Student: A phenylalanine sits on a strand of our target, a STAS-like domain-containing protein from Alcaligenaceae, and a nanobody is modelled against it.

The target sequence is: MDIYLKEFSRSPVLGQRHTARPIRDHINAELKAGHHVMINFRGIEVTQSFADELVGALVLEHGPEVISRISFAECSEASKGILVFVIRDRVRQRAIAASQLATTGPFPFSPRPMRHIA

The starting nanobody is: EVQLVESGGGVVQPGGSLRLSCVASRINISRSTMAWYRQTPGNQRDWLATIFSFGLTIYADSVKGRFTVSRDNAKNTVYLQMNSLRPEDTALYYCRDQHNQYWGQGTLVTVSS

Modelled complex:
């Protein structure tokens, strides 16, 4: 699956989360089907908000293994910097959340329950 | 068609280090998303690490902090530096071109005393 961002914008900048959501949802469907996706940035700059909704949300939902099936092509230096920040930040947040579930999840820390003596 | 050739596997003691290489041909790795996987007999291949075309690296939790993926664009080569190796790291290691979905033939790493 190849996605060209310029096909979704009349301007050289994609800046808003609501514009990202339908593109993200299409990518999400492809990732859930086990497919690889290439996103082409030729002629398009993205804001952090757009990139976070497009890709950051996918990192949070799926984690790094699934995100490794996304390729990013023809990014400007500014867009590369934004992508690096968004992906790295959301990978860290997901790892923290997973660690917190492991330490505070259903595992009981309450006093030992009353045991029935045989 | 794309060709990927892994090398650098071998036998190493627990706590040791190895550096794997993946030499690519017929693709330009500077424009590719490249990944490392490993496989034990009877199991599916497990994802370990990815280096994106723009240089960002991401890792599976099982290897984060111990393994480092890098590349040398001039040699069209991807590396996996493996430190603090454990017996459970014993596997056949593969590199992959994620977009074109090509696999190498693998290089064997054995971690045993």
């Amino acid at each position: 699956m190849d996605i060209y961002l310029k096909e979704f914008s009349r301007s050289p900048v994609l800046g808003q989360r609501h514009t990202a959501r339908p593109i993200r949802d299409h990518i999400n469907a492809e990732l859930k089907a086990g497919h690889h996706v290439m996103i082409n940035f030729r002629g398009i700059e993205v804001t952090q908000s757009f990139a976070d909704e497009l890709v950051g949300a996918l990192v949070l939902e799926h984690g790094p293994e699934v995100i490794s099936r996304i390729s990013f092509a023809e990014c400007s230096e500014a867009s590369k910097g934004i992508l690096v920040f968004v992906i790295r930040d959301r990978v860290r947040q997901r790892a923290i959340a997973a660690s917190q579930l492991a330490t505070t999840g259903p595992f009981p820390f309450s006093p030992r329950p009353m045991r029935h003596i045989a | 068609e794309v060709q990927l050739v892994e090398s650098g596997g071998g036998v190493v003691q627990p706590g040791g280090s190895l550096r794997l290489s993946c030499v690519a041909s017929r693709i330009n790795i500077s424009r590719s998303t490249m990944a490392w996987y490993r496989q034990t007999p009877g199991n599916q291949r497990d994802w370990l690490a990815t280096i994106f075309s723009f240089g960002l690296t991401i890792y599976a939790d099982s290897v984060k902090g111990r393994f480092t993926v890098s590349r040398d664009n001039a040699k069209n080569t991807v590396y996996l530096q493996m430190n603090s190796l454990r017996p459970e790291d014993t596997a056949l290691y593969y590199c992959r071109d994620q977009h074109n979905q090509y696999w190498g033939q693998g290089t064997l790493v054995t971690v045993s005393s």

How do they meet?

Tutor: That residue is the target's Phe72, and the site spans its strand, neighbouring strands and two helices. The nanobody's CDR2 lies against Phe72 and the helices, CDR1 reaches the target's Ser71, and CDR3 meets its His36 and Met38. Numbering is sequential along each chain, with no antibody scheme. All structures and outcomes here are computed, and no experiment supports them. Each mutant is compared with the reference, the best design so far.

Student: What happens with S53V and F54L in CDR2?

Tutor: The pair is predicted to be severely damaging. In the reference, the binder's Ser53 hydrogen-bonds to the backbone of the target's Phe72, while Phe54 rests against Phe72, Lys80, Leu83 and Val84. The mutant has no reliable placement. Valine lacks a hydroxyl and leucine offers less surface, so either could contribute.

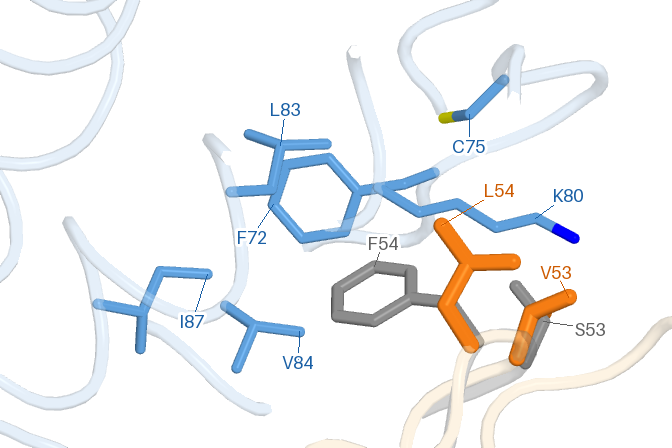
S53V and F54L, overlaid on the earlier pose near the target's Phe72 and Val84, with old side chains gray, new ones orange and target residues blue. In every panel, a dashed line is a polar contact in that particular model; the discussion ignores those that don't recur across predictions.

Student: And F54W with R96N in CDR3?

Tutor: This is predicted to be highly damaging. Tryptophan keeps the target's Phe72, Lys80 and Val84 but loses Leu83, and Asn96 drops a faint contact with the target's His36. The binder's Ile58 gains the target's Ile67, but Thr33, Ser53 and Gln98 each lose a hydrogen bond. The larger ring may disturb how the binder sits.

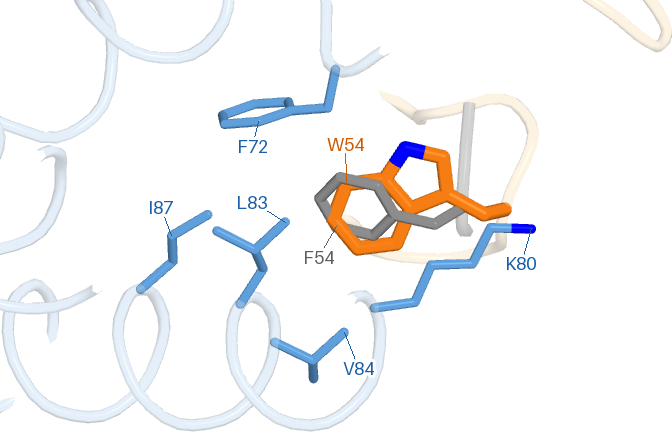
F54W beside the target's Phe72, Lys80, Leu83 and Val84.

Student: What about F54L, L56M and Q101R?

Tutor: They are predicted to be very damaging, and the pose becomes uncertain. The binder's Leu56 normally covers the target's Val84, Ile87 and Arg88, and Gln101 in CDR3 touches its His36. Reshaping both greasy CDR2 side chains may spoil their fit along the helix.

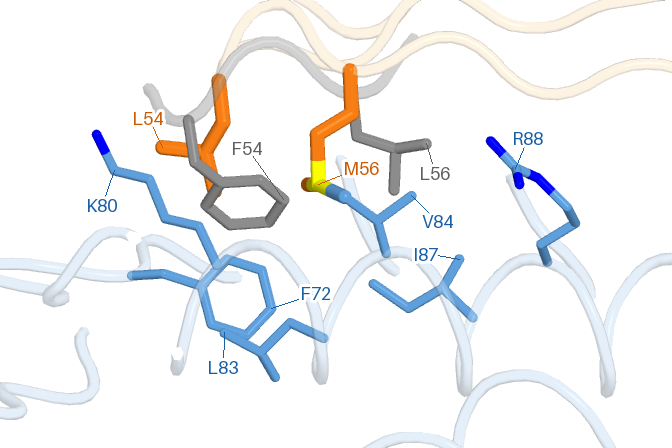
F54L and L56M near the target's Phe72, Val84, Ile87 and Arg88.

Student: Suppose we combine S53Y, F54M and H99I?

Tutor: That combination is predicted to be severely damaging, with no dependable pose. A bulky ring replaces the serine bonded to the target's backbone, a flexible chain replaces Phe54, and CDR3 loses the histidine lying against the target's Met38. Their effects cannot be separated.

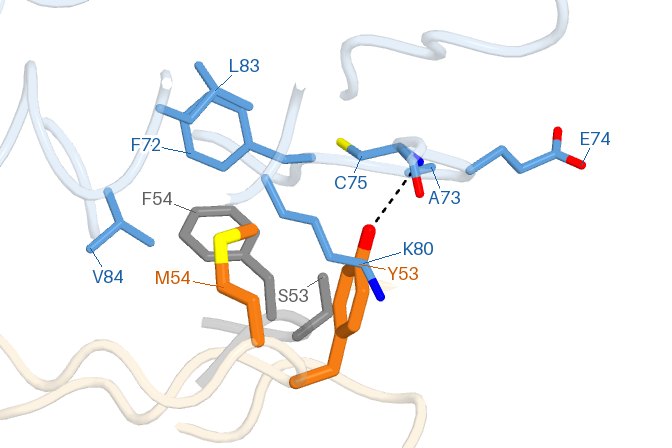
S53Y and F54M near the target's Phe72, Glu74 and Lys80.

Student: How do T33N in CDR1 and F54D fare?

Tutor: They are predicted to be strongly damaging, and the binder finds no convincing position. Its Thr33 hydrogen-bonds to the target's Ser71 in the reference. Asparagine might still do that, but aspartate would bring a charge into largely hydrophobic surroundings, probably a cost even with the target's Lys80 nearby.

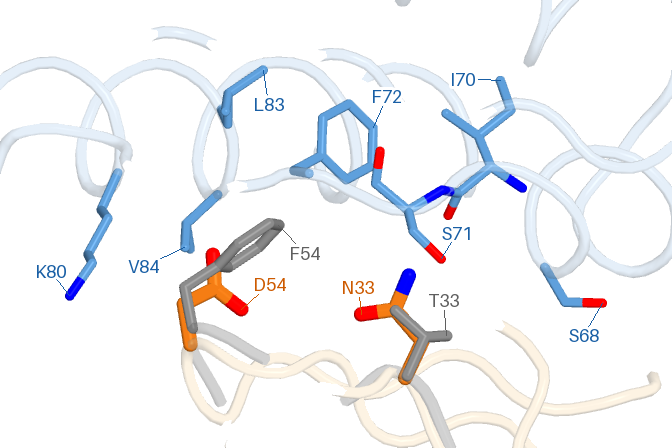
T33N and F54D, overlaid on the earlier pose near the target's Ser71, Phe72 and Lys80.

Student: What do F54Y, I58W and R96G do?

Tutor: The set is predicted to be highly damaging, leaving the placement unresolved. The binder's Ile58 sits against the target's Pro64 and Ser68, where tryptophan may be too large. Tyrosine adds a polar tip at 54, and glycine could loosen CDR3.

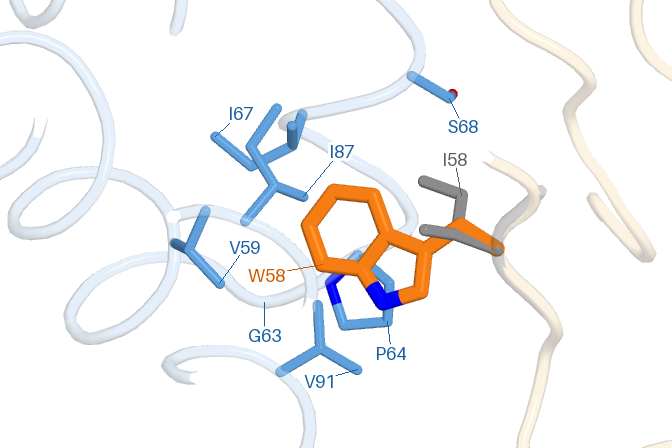
I58W, overlaid on the earlier pose near the target's Pro64, Ile67 and Ser68.

Student: And Q98S with H99R, both in CDR3?

Tutor: These are predicted to be advantageous, and the mutant becomes the reference. Gln98 hydrogen-bonds to the target's His36 and Ser68; the shorter Ser98 bonds to His36 and Ser71 and lies against Arg69. Arg99 touches the target's His36 in place of Met38. The binder's Thr33 also switches its bond from Ser71 to the backbone of Ile70, and Thr50 gains one to Ser68. This rearranged polar network may explain the gain.

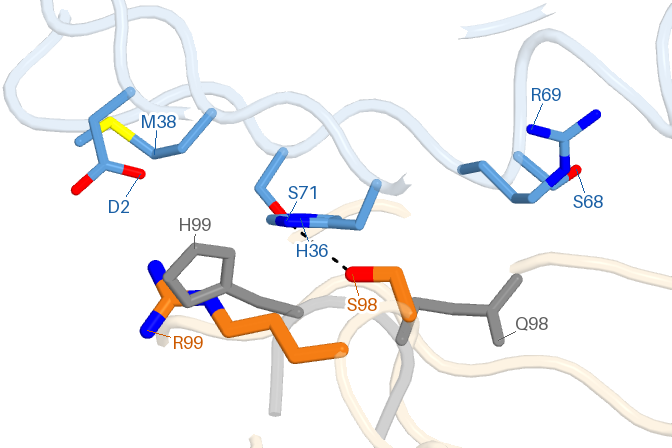
Q98S and H99R among the target's His36, Met38, Arg69 and Ser71.

Student: What follows from T50S, S53L and L56S in CDR2?

Tutor: The result is predicted to be severely damaging, without a trustworthy pose. Serine could keep Thr50's bond to the target's Ser68. However, leucine at 53 has no hydroxyl for the Phe72 backbone, and serine at 56 offers little to cover the target's Val84 and Ile87.

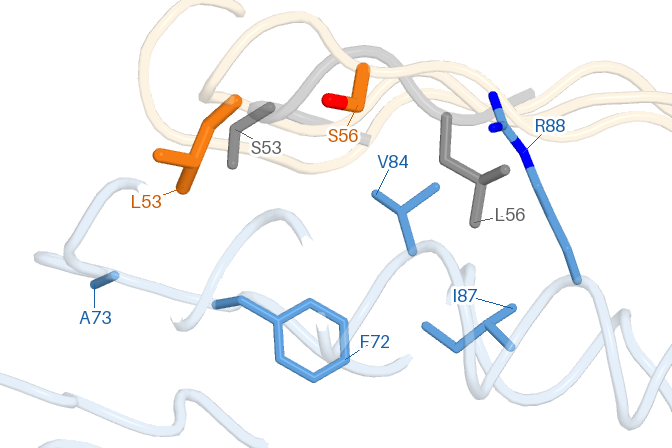
S53L and L56S near the target's Phe72, Val84 and Ile87.

Student: How about T33I, F54Y and R99K?

Tutor: These are predicted to be very damaging, and no clear arrangement emerges. Isoleucine lacks Thr33's hydroxyl, the likely partner of the target's Ile70 backbone. Tyrosine alters the ring beside the target's Phe72, while lysine keeps the charge at 99 but changes its shape.

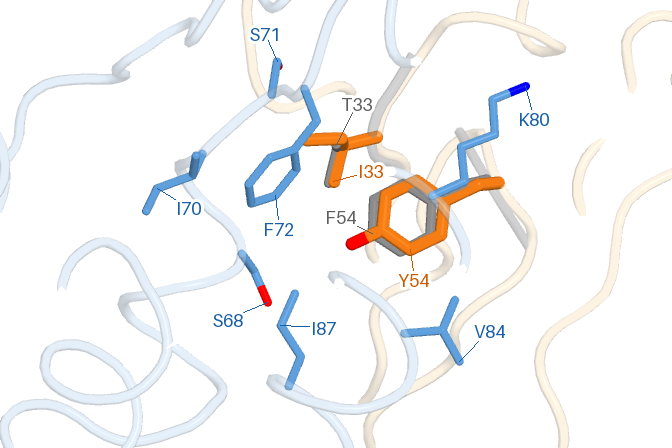
T33I and F54Y, overlaid on the earlier pose near the target's Ile70 and Phe72.

Student: What of F52Y, F54L and S98G?

Tutor: Together they are predicted to be strongly damaging, again with no credible pose. The binder's Phe52 lies against the target's Ile67, Ser68 and Phe72, where an added hydroxyl may not fit. The mutant also gives up the ring at 54 and the side chain of Ser98, a residue bonded to the target's His36 and Ser71.

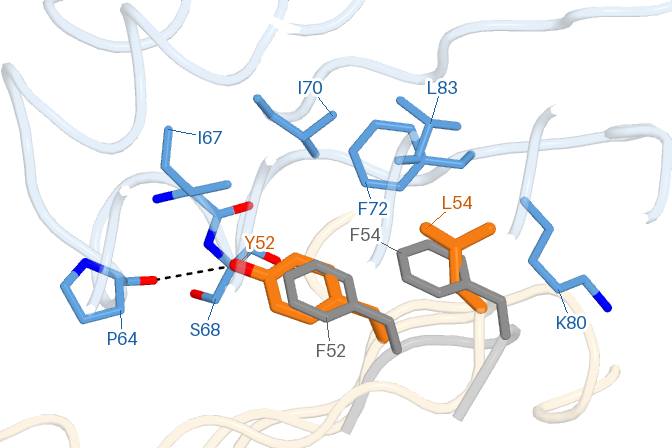
F52Y and F54L near the target's Ile67, Ser68 and Phe72.

Student: Then I29V and R31K in CDR1, with Q101G?

Tutor: This mutant is predicted to be advantageous, so all three mutations carry forward. None of these positions holds a lasting contact with the target in either the reference or the mutant, so the contacts do not explain the gain.

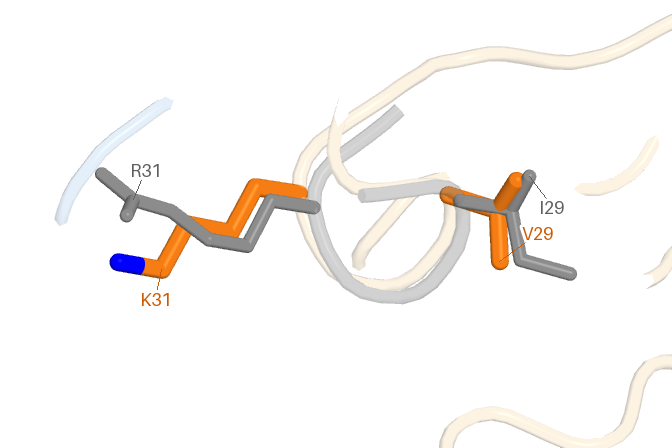
I29V and R31K, with no target residue close enough to be drawn.

Student: What happens with S32V in CDR1, plus F52T and I58L?

Tutor: The trio is predicted to be advantageous and gives a new reference. Val32 now grazes the target's Ser71. Thr52 only brushes the target's Ile67, giving up the ring's broader contacts, while Leu58 keeps Pro64 and Ile67 and adds Ile87. The binder's framework Tyr37 gains a hydrogen bond to the target's Ser68 as Thr50 loses its own and meets Ile67, and Arg99 leaves His36. Perhaps the smaller residue at 52 lets its neighbours settle against the helices, though no mutation is isolated.

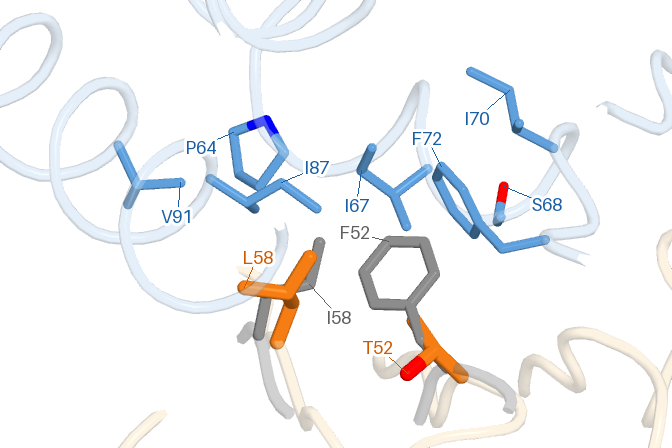
F52T and I58L near the target's Pro64, Ile67 and Ile87.

Student: And F54Y, L56Y and R99P?

Tutor: They are predicted to be highly damaging. Tyr54 keeps the phenylalanine's partners, but Tyr56 loses the target's Arg88. In this reference, the binder's Arg99 forms a salt bridge with the target's Asp2 and rests on Met38; proline merely skims His36 and Ser71. A new bond from the binder's Thr33 backbone to Ser71 apparently cannot compensate.

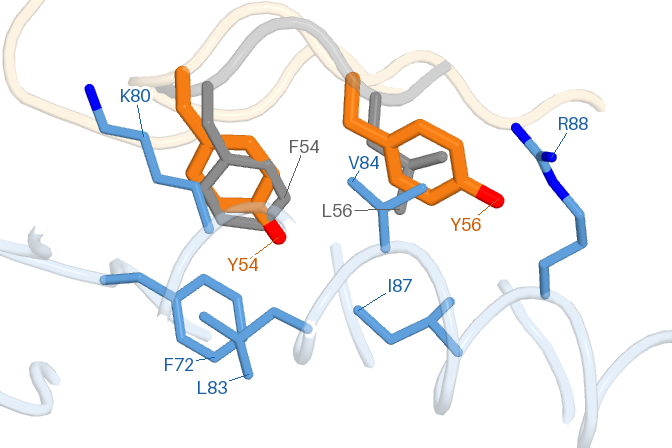
F54Y and L56Y beside the target's Phe72, Val84, Ile87 and Arg88.

Student: What about T52G with L56I?

Tutor: That pair is predicted to be severely damaging. Glycine loses the light touch on the target's Ile67, and isoleucine keeps Val84 and Ile87 but misses Arg88. Such modest losses hardly explain the size of the drop, though glycine may make CDR2 too flexible.

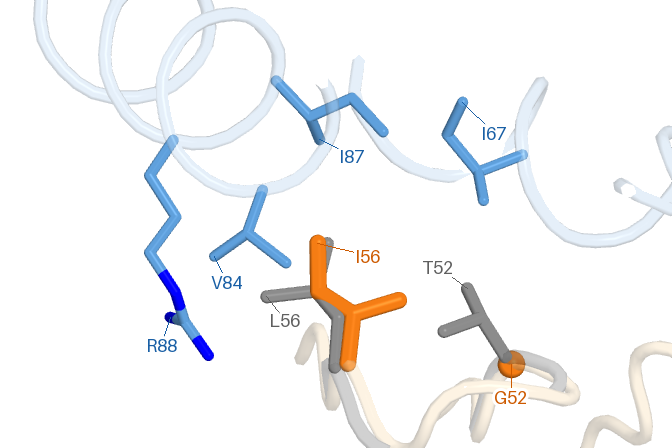
T52G and L56I near the target's Ile67, Val84, Ile87 and Arg88.

Student: How do T50I, L56A and G101A compare?

Tutor: They are predicted to be very damaging. Ile50 adds the target's Glu65 to its contacts, the binder's Thr33 gains Ile67, and position 101 just grazes His36 either way. Ala56, however, loses the target's Ile87 and Arg88 and scarcely reaches Val84. Uncovering that helix is a plausible cause.

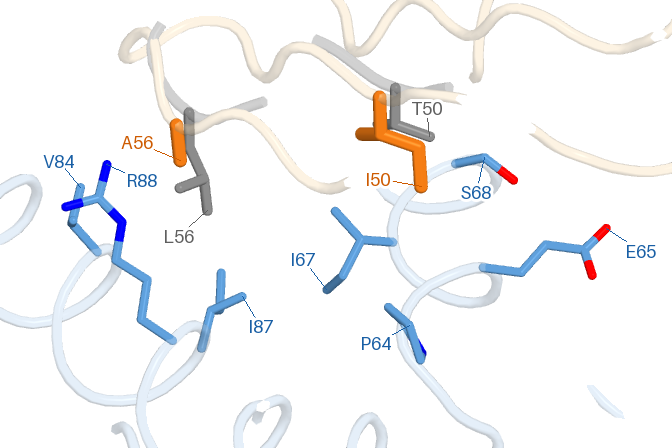
T50I and L56A near the target's Glu65, Ile67, Val84 and Ile87.

Student: And F54Y, S98K and R99V?

Tutor: This is predicted to be strongly damaging, with no settled pose. Lysine puts a long, positive chain where Ser98 fits beside the target's Arg69, and valine cannot form a salt bridge with its Asp2. Tyrosine at 54 may contribute too.

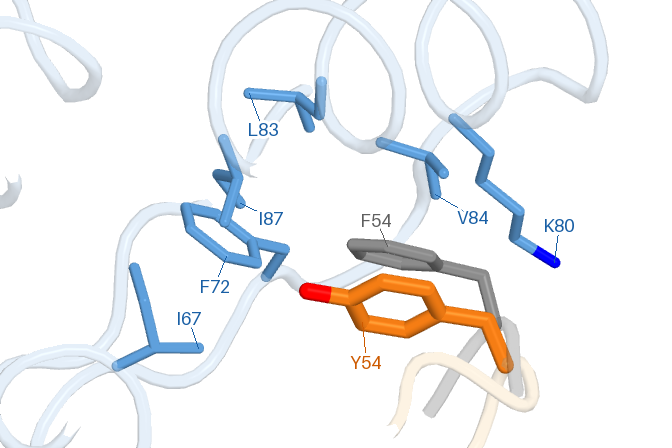
F54Y beside the target's Phe72, Lys80, Leu83 and Val84.

Student: Which design is best overall?

Tutor: The reference carrying I29V, R31K, S32V, F52T, I58L, Q98S, H99R and Q101G. It is predicted to be far better than the start, with a confidently modelled interface.

Its sequence is: EVQLVESGGGVVQPGGSLRLSCVASRINVSKVTMAWYRQTPGNQRDWLATITSFGLTLYADSVKGRFTVSRDNAKNTVYLQMNSLRPEDTALYYCRDSRNGYWGQGTLVTVSS

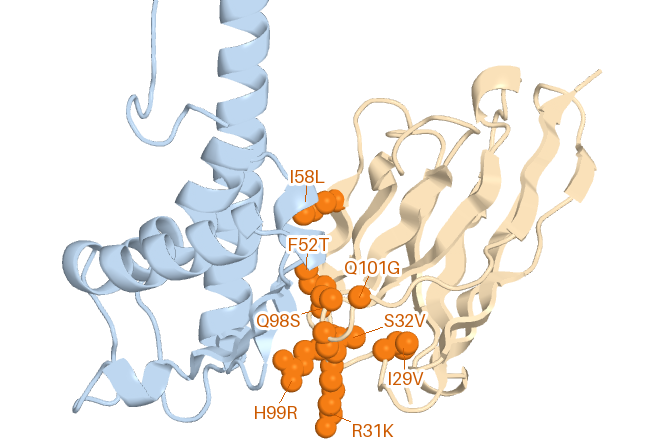
The final complex, with the target pale blue, the binder pale orange and side chains that differ from the start as orange spheres.

Student: So what does this target want from a binder?

Tutor: The predictions favor hydrophobic cover for its helices: phenylalanine at binder position 54 against the target's Phe72, Lys80, Leu83 and Val84, leucine at 56 over Val84, Ile87 and Arg88, and leucine at 58 against Pro64, Ile67 and Ile87. The binder's Trp47 and Thr50 extend that cover, and threonine suffices at 52.

Along the strands, they favor small hydroxyl residues: the binder's Thr33 and Ser53 for the backbone of the target's Ile70 and Phe72, and Ser98 for Ser71 and His36. The binder's Tyr37 bonds to the target's Ser68, and Arg99 supplies a positive charge for Asp2.

They argue against replacing Phe54 or Leu56, even with similar residues, and against losing the hydroxyl at 53. Every mutant doing so is predicted to be much worse, although each carries other mutations, so these preferences remain inferences.